User: The target is an ArnR1-like winged helix-turn-helix domain-containing protein from unclassified Nitrososphaerota, possibly just one domain of it.

Target sequence: MKSVFANRKKRSRDEIIASILFTAKQGTSKTGIMYANYLSFSQLNKYLIFGVKSKIIYLNGDGKYFTTPKGLEYLKCFEEVHNIENSAVAKRKLLDEILAGEDYT

Starting nanobody sequence: QVQLQESGGGLVQAGGSLRLSCAASGSSISDSVVGWYRQAPGKQREFVAISAGDITEYAGSVKGRFTISRDNAKNTVYLQMNSLEPEDTAVYYCNVWDPAGDYWGQGTQVTVSA

In silico complex, binder last:
Amino acid sequence: MKSVFANRKKRSRDEIIASILFTAKQGTSKTGIMYANYLSFSQLNKYLIFGVKSKIIYLNGDGKYFTTPKGLEYLKCFEEVHNIENSAVAKRKLLDEILAGEDYT
Amino acid sequence: QVQLQESGGGLVQAGGSLRLSCAASGSSISDSVVGWYRQAPGKQREFVAISAGDITEYAGSVKGRFTISRDNAKNTVYLQMNSLEPEDTAVYYCNVWDPAGDYWGQGTQVTVSA
Repeated sequence: MKSVFANRKKRSRDEIIASILFTAKQGTSKTGIMYANYLSFSQLNKYLIFGVKSKIIYLNGDGKYFTTPKGLEYLKCFEEVHNIENSAVAKRKLLDEILAGEDYT
Repeated sequence: QVQLQESGGGLVQAGGSLRLSCAASGSSISDSVVGWYRQAPGKQREFVAISAGDITEYAGSVKGRFTISRDNAKNTVYLQMNSLEPEDTAVYYCNVWDPAGDYWGQGTQVTVSA
């Protein structure tokens, strides 16, 4: 029986937003965000519009994007959620290993 | 500290046009994010339009009919509203923000009669 739980993970919207906010912490250009986050121009524009509307990212007069205090709060909360999820995954893996009794070194 | 004063609201027949103005005082808005929001009676405030640098975005319900613009020399934000519908009836709020602060006007009433 093939596993329907094969390790496939695509980036969630929250992961992409968090990555953009992380990139812009010290200020960066639109191109800098696009390159660092592997986004097309169209994808990036959609995320930046959302970010500006939500007041989590700010665009200054020089064309640089900066993560706002609200954006830093989002990023902090995202990191906490991510850590909890990673711990849950690690515990599930441990449960499987205990019951299987095998370790494929 | 930025203070915002909206004007240009009023009563208009369906299909008509209005231009809202939002005069800012206290500080320049040239580096600020500017936007328009609206709130109809009994409804939540909703996004209408936003402008920041090369970013401009509209709510789907107003796209093609409304145009946000600004005149940095006059420190003023505009909303040109064409082809108005009764569903556009609301109090319209100007919003200006940057890292230093988030400022809102008191609102201007727009009423579109059938």

Advisor: All structures here, and all verdicts on whether a change helps, hurts or preserves binding, are computed rather than measured.

User: Numbering each chain sequentially, true or false: Asp54→Ser makes the nanobody a weaker binder.

Advisor: False; predicted binding barely shifts. Asp54, in CDR2, forms a salt bridge with the target's Lys30, whereas serine only grazes the target's Leu59. The bridge therefore seems dispensable. The starting design remains the incumbent, the design to beat.

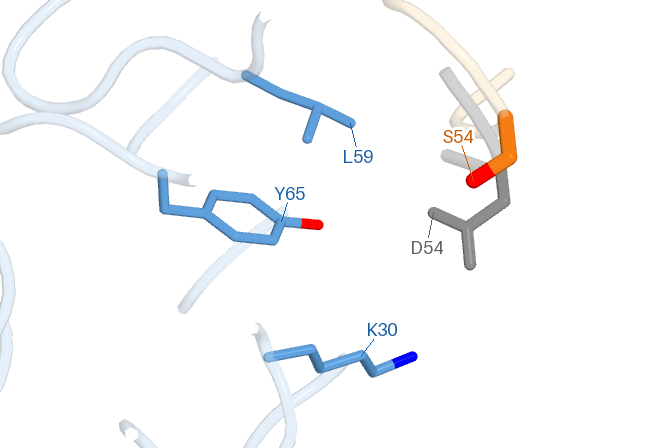
Asp54→Ser near the target's Lys30, Leu59 and Tyr65, with the old side chain gray, the new one orange and target residues blue. Each close-up shows one of several predicted models, with close polar atoms joined by dashes; a bond that most other predictions lack is treated as absent in the text.

User: What's the likely effect of Asp98→Asn in CDR3?

Advisor: Likely no real change. Both side chains rest against the target's Tyr58, which suggests this contact needs no negative charge. A hydrogen bond from the binder's Asn95 to the target's Lys55 disappears at no evident cost. The incumbent stays.

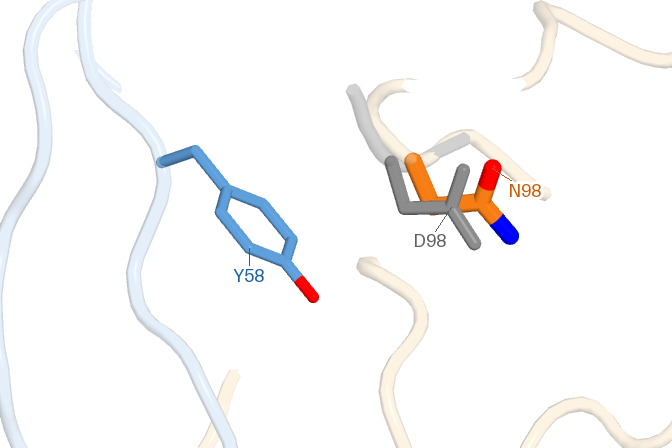
Asp98→Asn beside the target's Tyr58.

User: I'm worried Trp97→His might wreck binding. Should I be?

Advisor: Yes, binding is predicted to worsen sharply. Trp97, in CDR3, lies against the target's Val52, Lys55, Tyr58 and Thr68. Histidine's smaller, more polar ring probably cannot cover that surface. The variant has no reliable pose and is dropped.

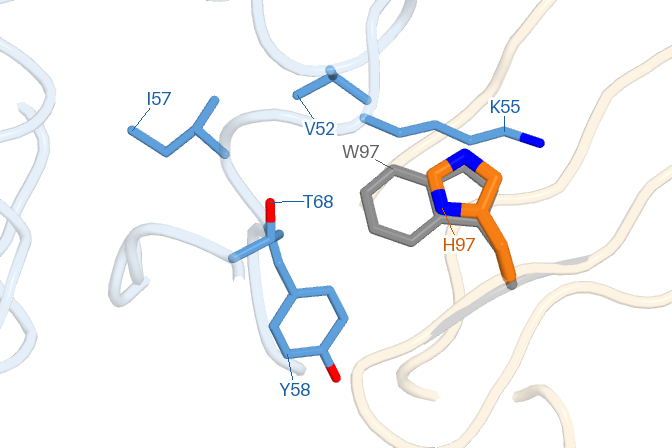
Trp97→His overlaid on the incumbent's pose, near the target's Val52, Lys55, Tyr58 and Thr68.

User: True or false: Trp97→Asp weakens binding.

Advisor: True, it is predicted to become far weaker, with no convincing docked arrangement. Aspartate could in principle pair with the target's Lys55, but it gives up the broad ring and puts a charge by the target's nonpolar Val52. Trp97 stays.

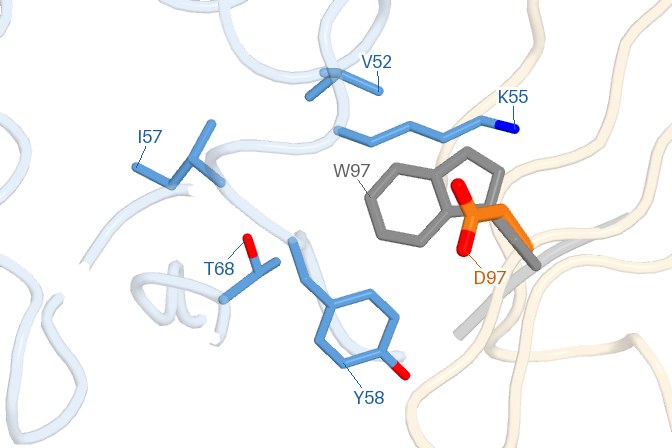
Trp97→Asp overlaid on the incumbent's pose, near the target's Val52, Lys55, Tyr58 and Thr68.

User: What should I expect from Ala52→Lys together with Asp102→Gly?

Advisor: Likely a large loss in binding, and the pose becomes uncertain. Ala52, in CDR2, touches the target's Leu59, while Asp102, in CDR3, packs and forms a salt bridge with the target's Lys55. Lysine may crowd the first site, and glycine removes the charge pair at the second. Either could be responsible, and neither is kept.

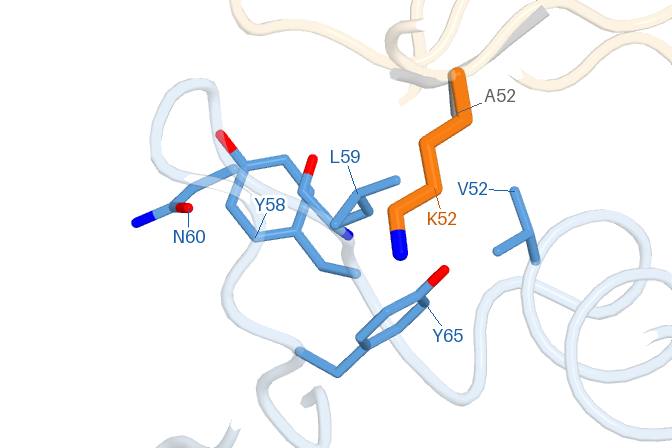
Ala52→Lys overlaid on the incumbent's pose, near the target's Val52, Tyr58 and Leu59.

User: Should I worry about Pro99→Asn?

Advisor: Yes, predicted binding falls steeply, with no dependable pose. Pro99, in CDR3, sets its nonpolar ring against the target's Tyr58. A polar amide is presumably a poor partner for that aromatic surface. The incumbent is unchanged.

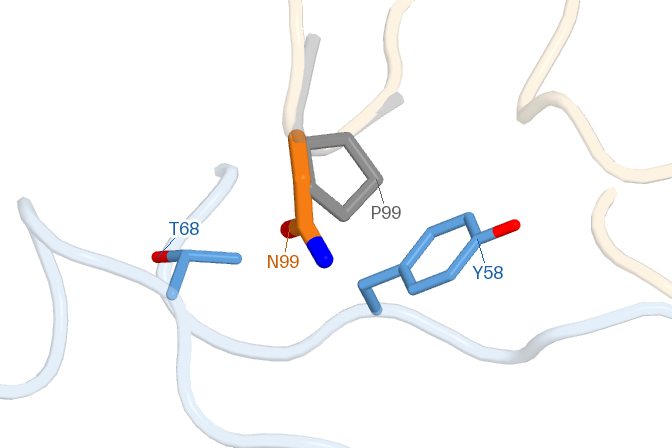
Pro99→Asn overlaid on the incumbent's pose, near the target's Tyr58 and Thr68.

User: True or false: combining Asp54→Asn with Pro99→Asn makes a weaker binder.

Advisor: True, a far weaker one by prediction, again without a credible pose. The pair removes the charge facing the target's Lys30 and the proline against its Tyr58. Pro99→Asn does comparable damage alone, so this says little about Asn54. Both are discarded.

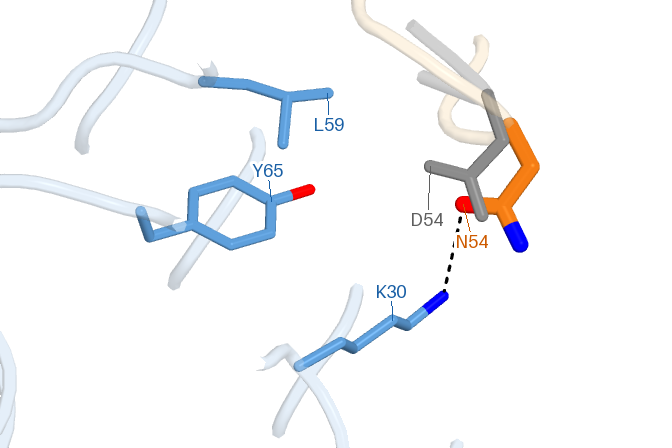
Asp54→Asn near the target's Lys30, Leu59 and Tyr65.

User: What's the likely effect of Ile50→Thr?

Advisor: Likely a heavy loss in binding, with no well-defined complex. Ile50, in CDR2, leans on Val52 and Lys53 of a target helix. Threonine is also branched, but it is shorter and carries a hydroxyl, so it probably supplies too little hydrophobic surface. Ile50 stays.

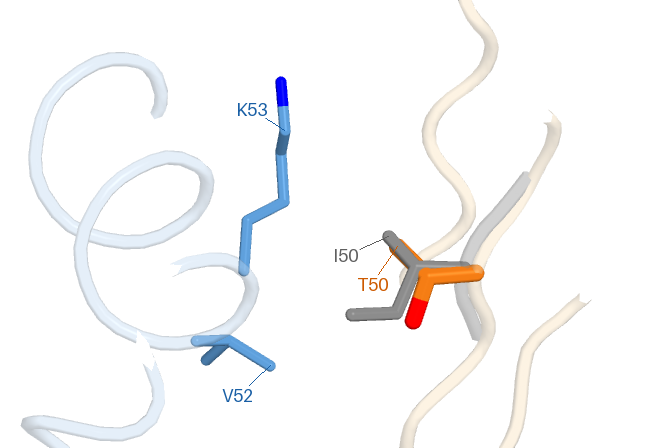
Ile50→Thr overlaid on the incumbent's pose, beside the target's Val52 and Lys53.

User: I'm worried about Asn95→Ala. Should I be?

Advisor: Yes, binding is expected to get much worse, and no pose is trustworthy. Asn95, in CDR3, hydrogen-bonds to the target's Lys55, which alanine's side chain cannot do. Yet the Asp98→Asn variant loses that bond harmlessly, so the contact doesn't fully explain this. Asn95 may also support the loop's shape, and it is retained.

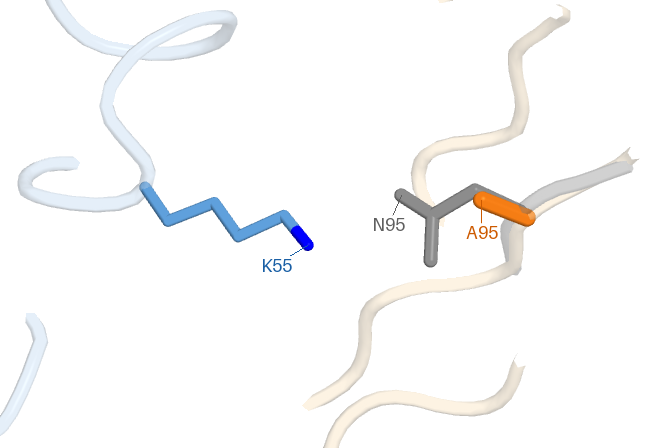
Asn95→Ala overlaid on the incumbent's pose, beside the target's Lys55.

User: True or false: Pro99→Leu weakens binding.

Advisor: False, it is predicted to strengthen it. Proline contacts only the target's Tyr58, while leucine keeps that contact and reaches the target's Phe66 and Thr68. Set beside the asparagine result, this suggests the position needs nonpolar surface more than proline's rigidity. This variant becomes the incumbent.

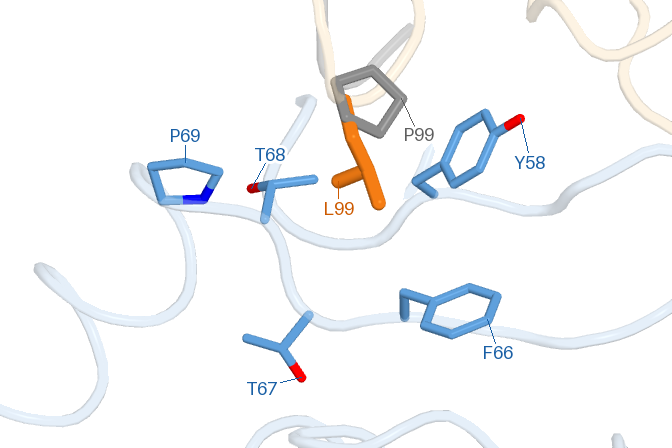
Pro99→Leu among the target's Tyr58, Phe66 and Thr68.

User: What's the likely effect of Val33→Ile on that design?

Advisor: Likely a loss in binding. Either residue at this CDR1 position sits against the target's Val52 and Tyr58, but with isoleucine the binder's Ala52 and Ile55 both lose their packing with the target's Leu59. The extra carbon may nudge CDR2 away from an already snug fit. Val33 stays.

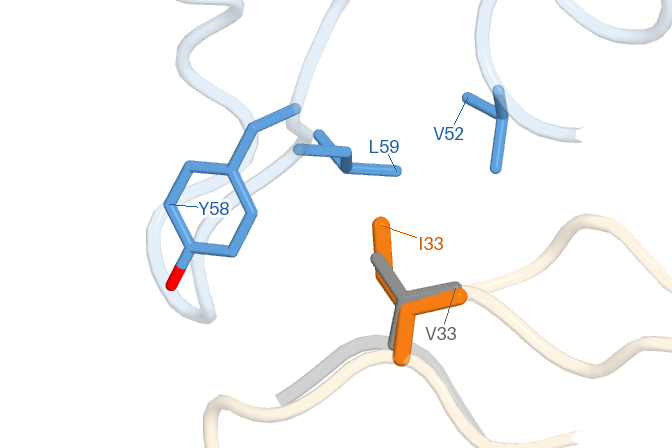
Val33→Ile near the target's Val52, Tyr58 and Leu59.

User: With Leu99 in place, should I still worry about Trp97→Asp?

Advisor: Yes, predicted binding again drops sharply, leaving no reliable pose. The neighboring leucine evidently cannot make up for the tryptophan's contacts with the target's Val52, Lys55, Tyr58 and Thr68. The incumbent holds.

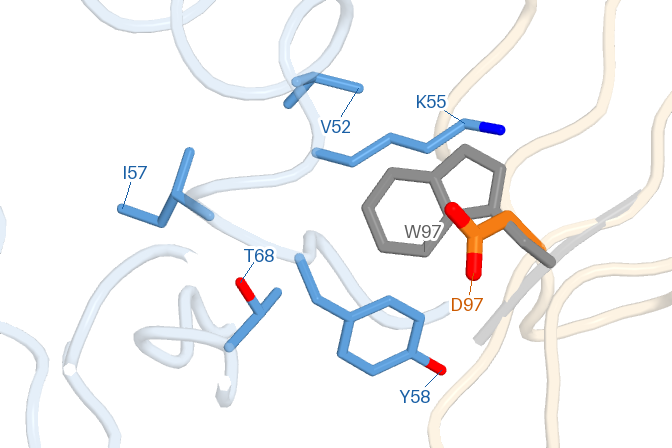
Trp97→Asp overlaid on the Leu99 design's pose, near the target's Val52, Lys55, Tyr58 and Thr68.

User: True or false: Gly53→Asp makes it a weaker binder.

Advisor: True, the prediction is weaker binding. Gly53, in CDR2, only brushes the target's Leu59. With aspartate the nanobody docks differently, and the new side chain lies against the target's Lys53. A negative charge may be unwelcome in the original pose, though the contacts don't establish why. The change is not kept.

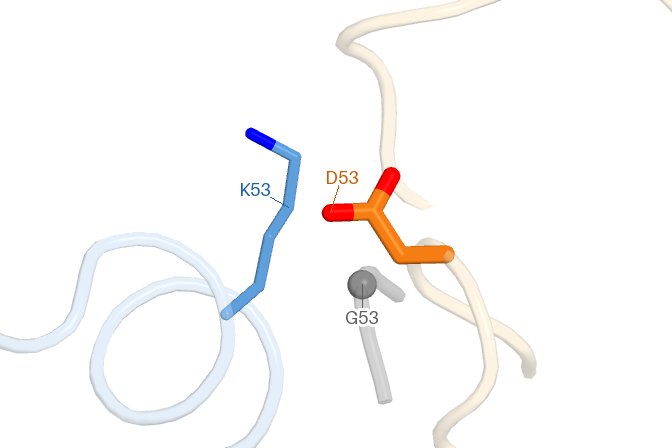
Gly53→Asp beside the target's Lys53, with the old binder laid onto the new pose.

User: What would Ala52→Ile do?

Advisor: It likely causes a large loss in binding, with no convincing pose. Alanine's single methyl already meets the target's Leu59. Isoleucine suits that neighbor chemically, but there is probably no room for its branched bulk. Ala52 stays.

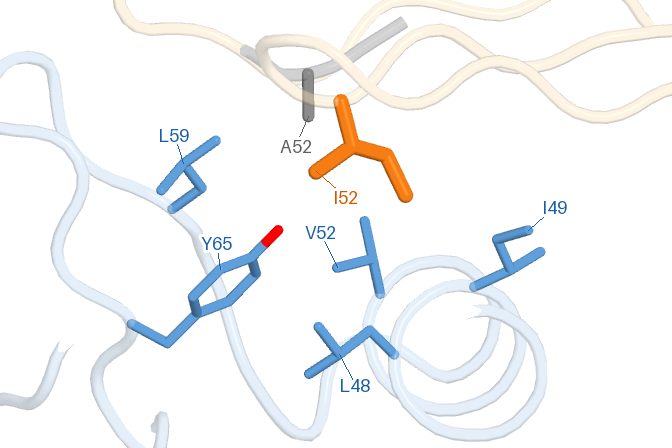
Ala52→Ile among the target's Leu48, Ile49, Val52, Leu59 and Tyr65.

User: Is Ala52→Leu cause for concern?

Advisor: Yes, predicted binding is far worse, and the pose is again uncertain. Branching farther from the backbone doesn't help, which points to size as the problem beside the target's Leu59. The earlier pair containing Ala52→Lys fits that reading. The incumbent keeps its alanine.

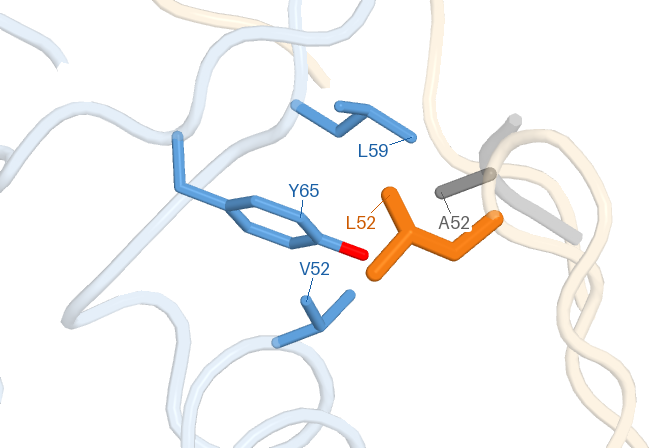
Ala52→Leu near the target's Val52, Leu59 and Tyr65.

User: True or false: Asp54→Glu with Asn95→Pro weakens binding.

Advisor: True, and greatly, according to the prediction, which finds no dependable pose. In the incumbent, Asp54 now only skims the target's Leu59 and Tyr65, while Asn95 still hydrogen-bonds to its Lys55. Proline removes that bond and constrains the backbone, making it the likelier culprit, but neither change is tested alone. Both are dropped.

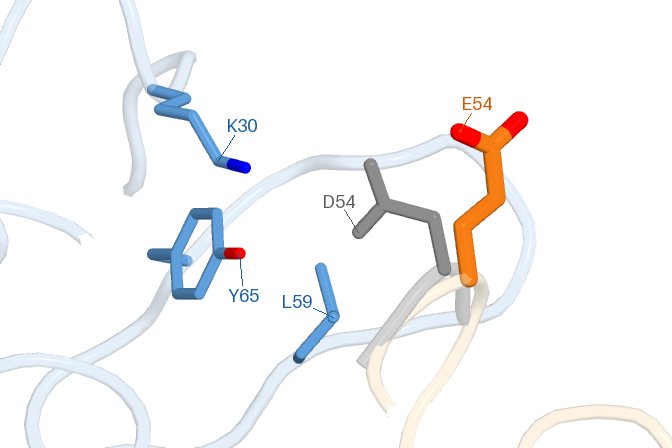
Asp54→Glu overlaid on the incumbent's pose, near the target's Lys30, Leu59 and Tyr65.

User: What's the likely effect of Ser30→Arg?

Advisor: Likely a gain in binding. Ser30, in CDR1, hardly reaches the target's Gly61. The long, positive arginine forms a salt bridge with Asp62 in the same target loop, a plausible source of the gain. The binder's Asp31 also picks up packing with the target's Asn60, as does its Ile55 with the target's Ile49. This variant, carrying Arg30 and Leu99, is the new incumbent.

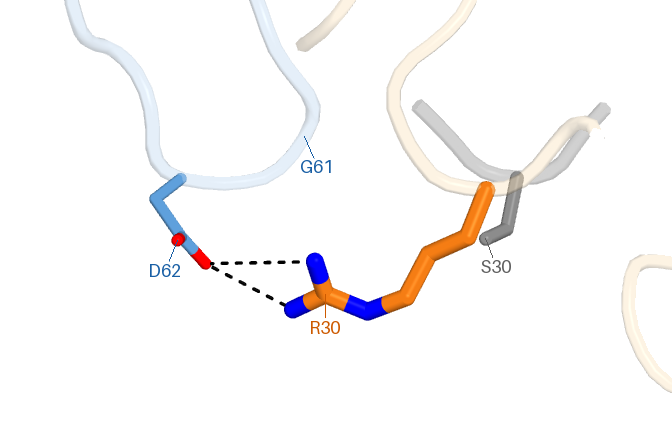
Ser30→Arg beside the target's Gly61 and Asp62.

User: I'm worried Gly53→Tyr with Ile55→Leu might wreck binding. Should I be?

Advisor: No, the pair is predicted to enhance it. Both sit in CDR2. Where glycine merely grazes the target's Leu59 and Asn60, tyrosine spreads across its Leu59, Gly61, Asp62 and Gly63. A flat ring plausibly suits a turn whose glycines leave the backbone exposed.

Leu55 keeps isoleucine's contacts with the target's Ile49 and Leu59, and trades its Leu48 and Tyr65 for its Val52. The binder's Asp31 loses its packing with the target's Asn60. The credit can't be divided between the two changes, and both join the incumbent.

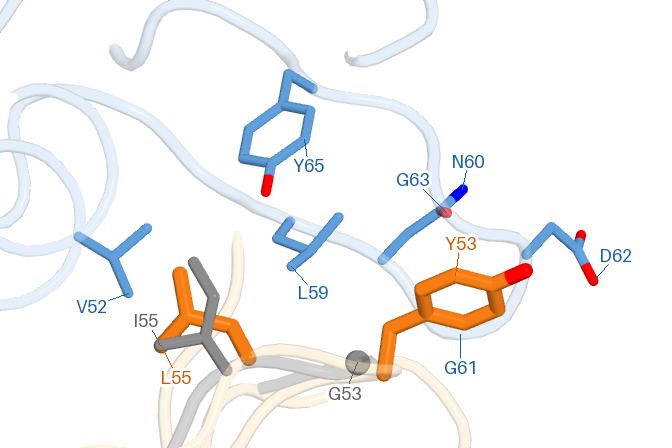
Gly53→Tyr and Ile55→Leu near the target's Val52, Leu59, Gly61, Asp62, Gly63 and Tyr65.

User: Which design comes out best overall?

Advisor: The one carrying Ser30→Arg, Gly53→Tyr, Ile55→Leu and Pro99→Leu. It is predicted to bind far better than the starting nanobody, and its interface is modelled with confidence.

Its sequence is: QVQLQESGGGLVQAGGSLRLSCAASGSSIRDSVVGWYRQAPGKQREFVAISAYDLTEYAGSVKGRFTISRDNAKNTVYLQMNSLEPEDTAVYYCNVWDLAGDYWGQGTQVTVSA

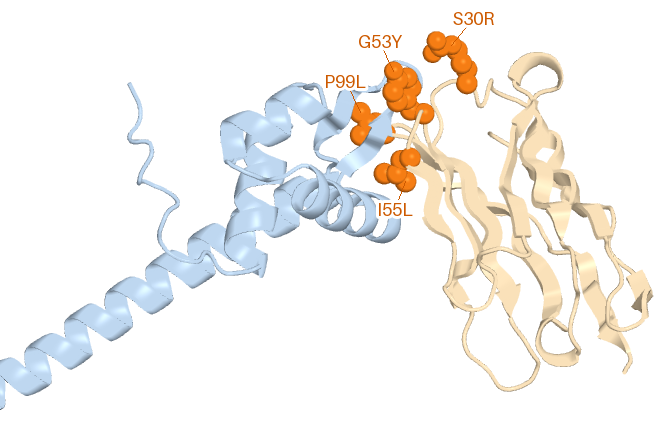
The whole final complex, with the target pale blue, the binder pale orange and side chains that differ from the start as orange spheres.

User: So what does this target want from a binder?

Advisor: The predictions favor close nonpolar packing around the target's Val52, Tyr58 and Leu59. On the binder, that means a broad aromatic at 97, where tryptophan far outdoes histidine and aspartate, and a leucine at 99 that reaches the target's Phe66 and Thr68. It also means hydrophobic Ile50 against the target's helix, with compact Val33 and small Ala52 where space seems tight. Tyr53 over the target's turn and Leu55 on its hydrophobic patch are favored as a pair.

Around that core, they favor Arg30 opposite the target's Asp62 and Asn95 beside its Lys55. The binder's Asp102 also pairs with that lysine, and its Asp31 hydrogen-bonds to the target's Tyr58 and Gly61, though neither is tested alone. Binder positions 54 and 98 look more forgiving, accepting serine and asparagine respectively in the starting design.

The changes to avoid on the binder, by these predictions, are smaller polar residues at 50 or 97, asparagine at 99, added bulk at 33 or 52, aspartate at 53 and removal of Asn95.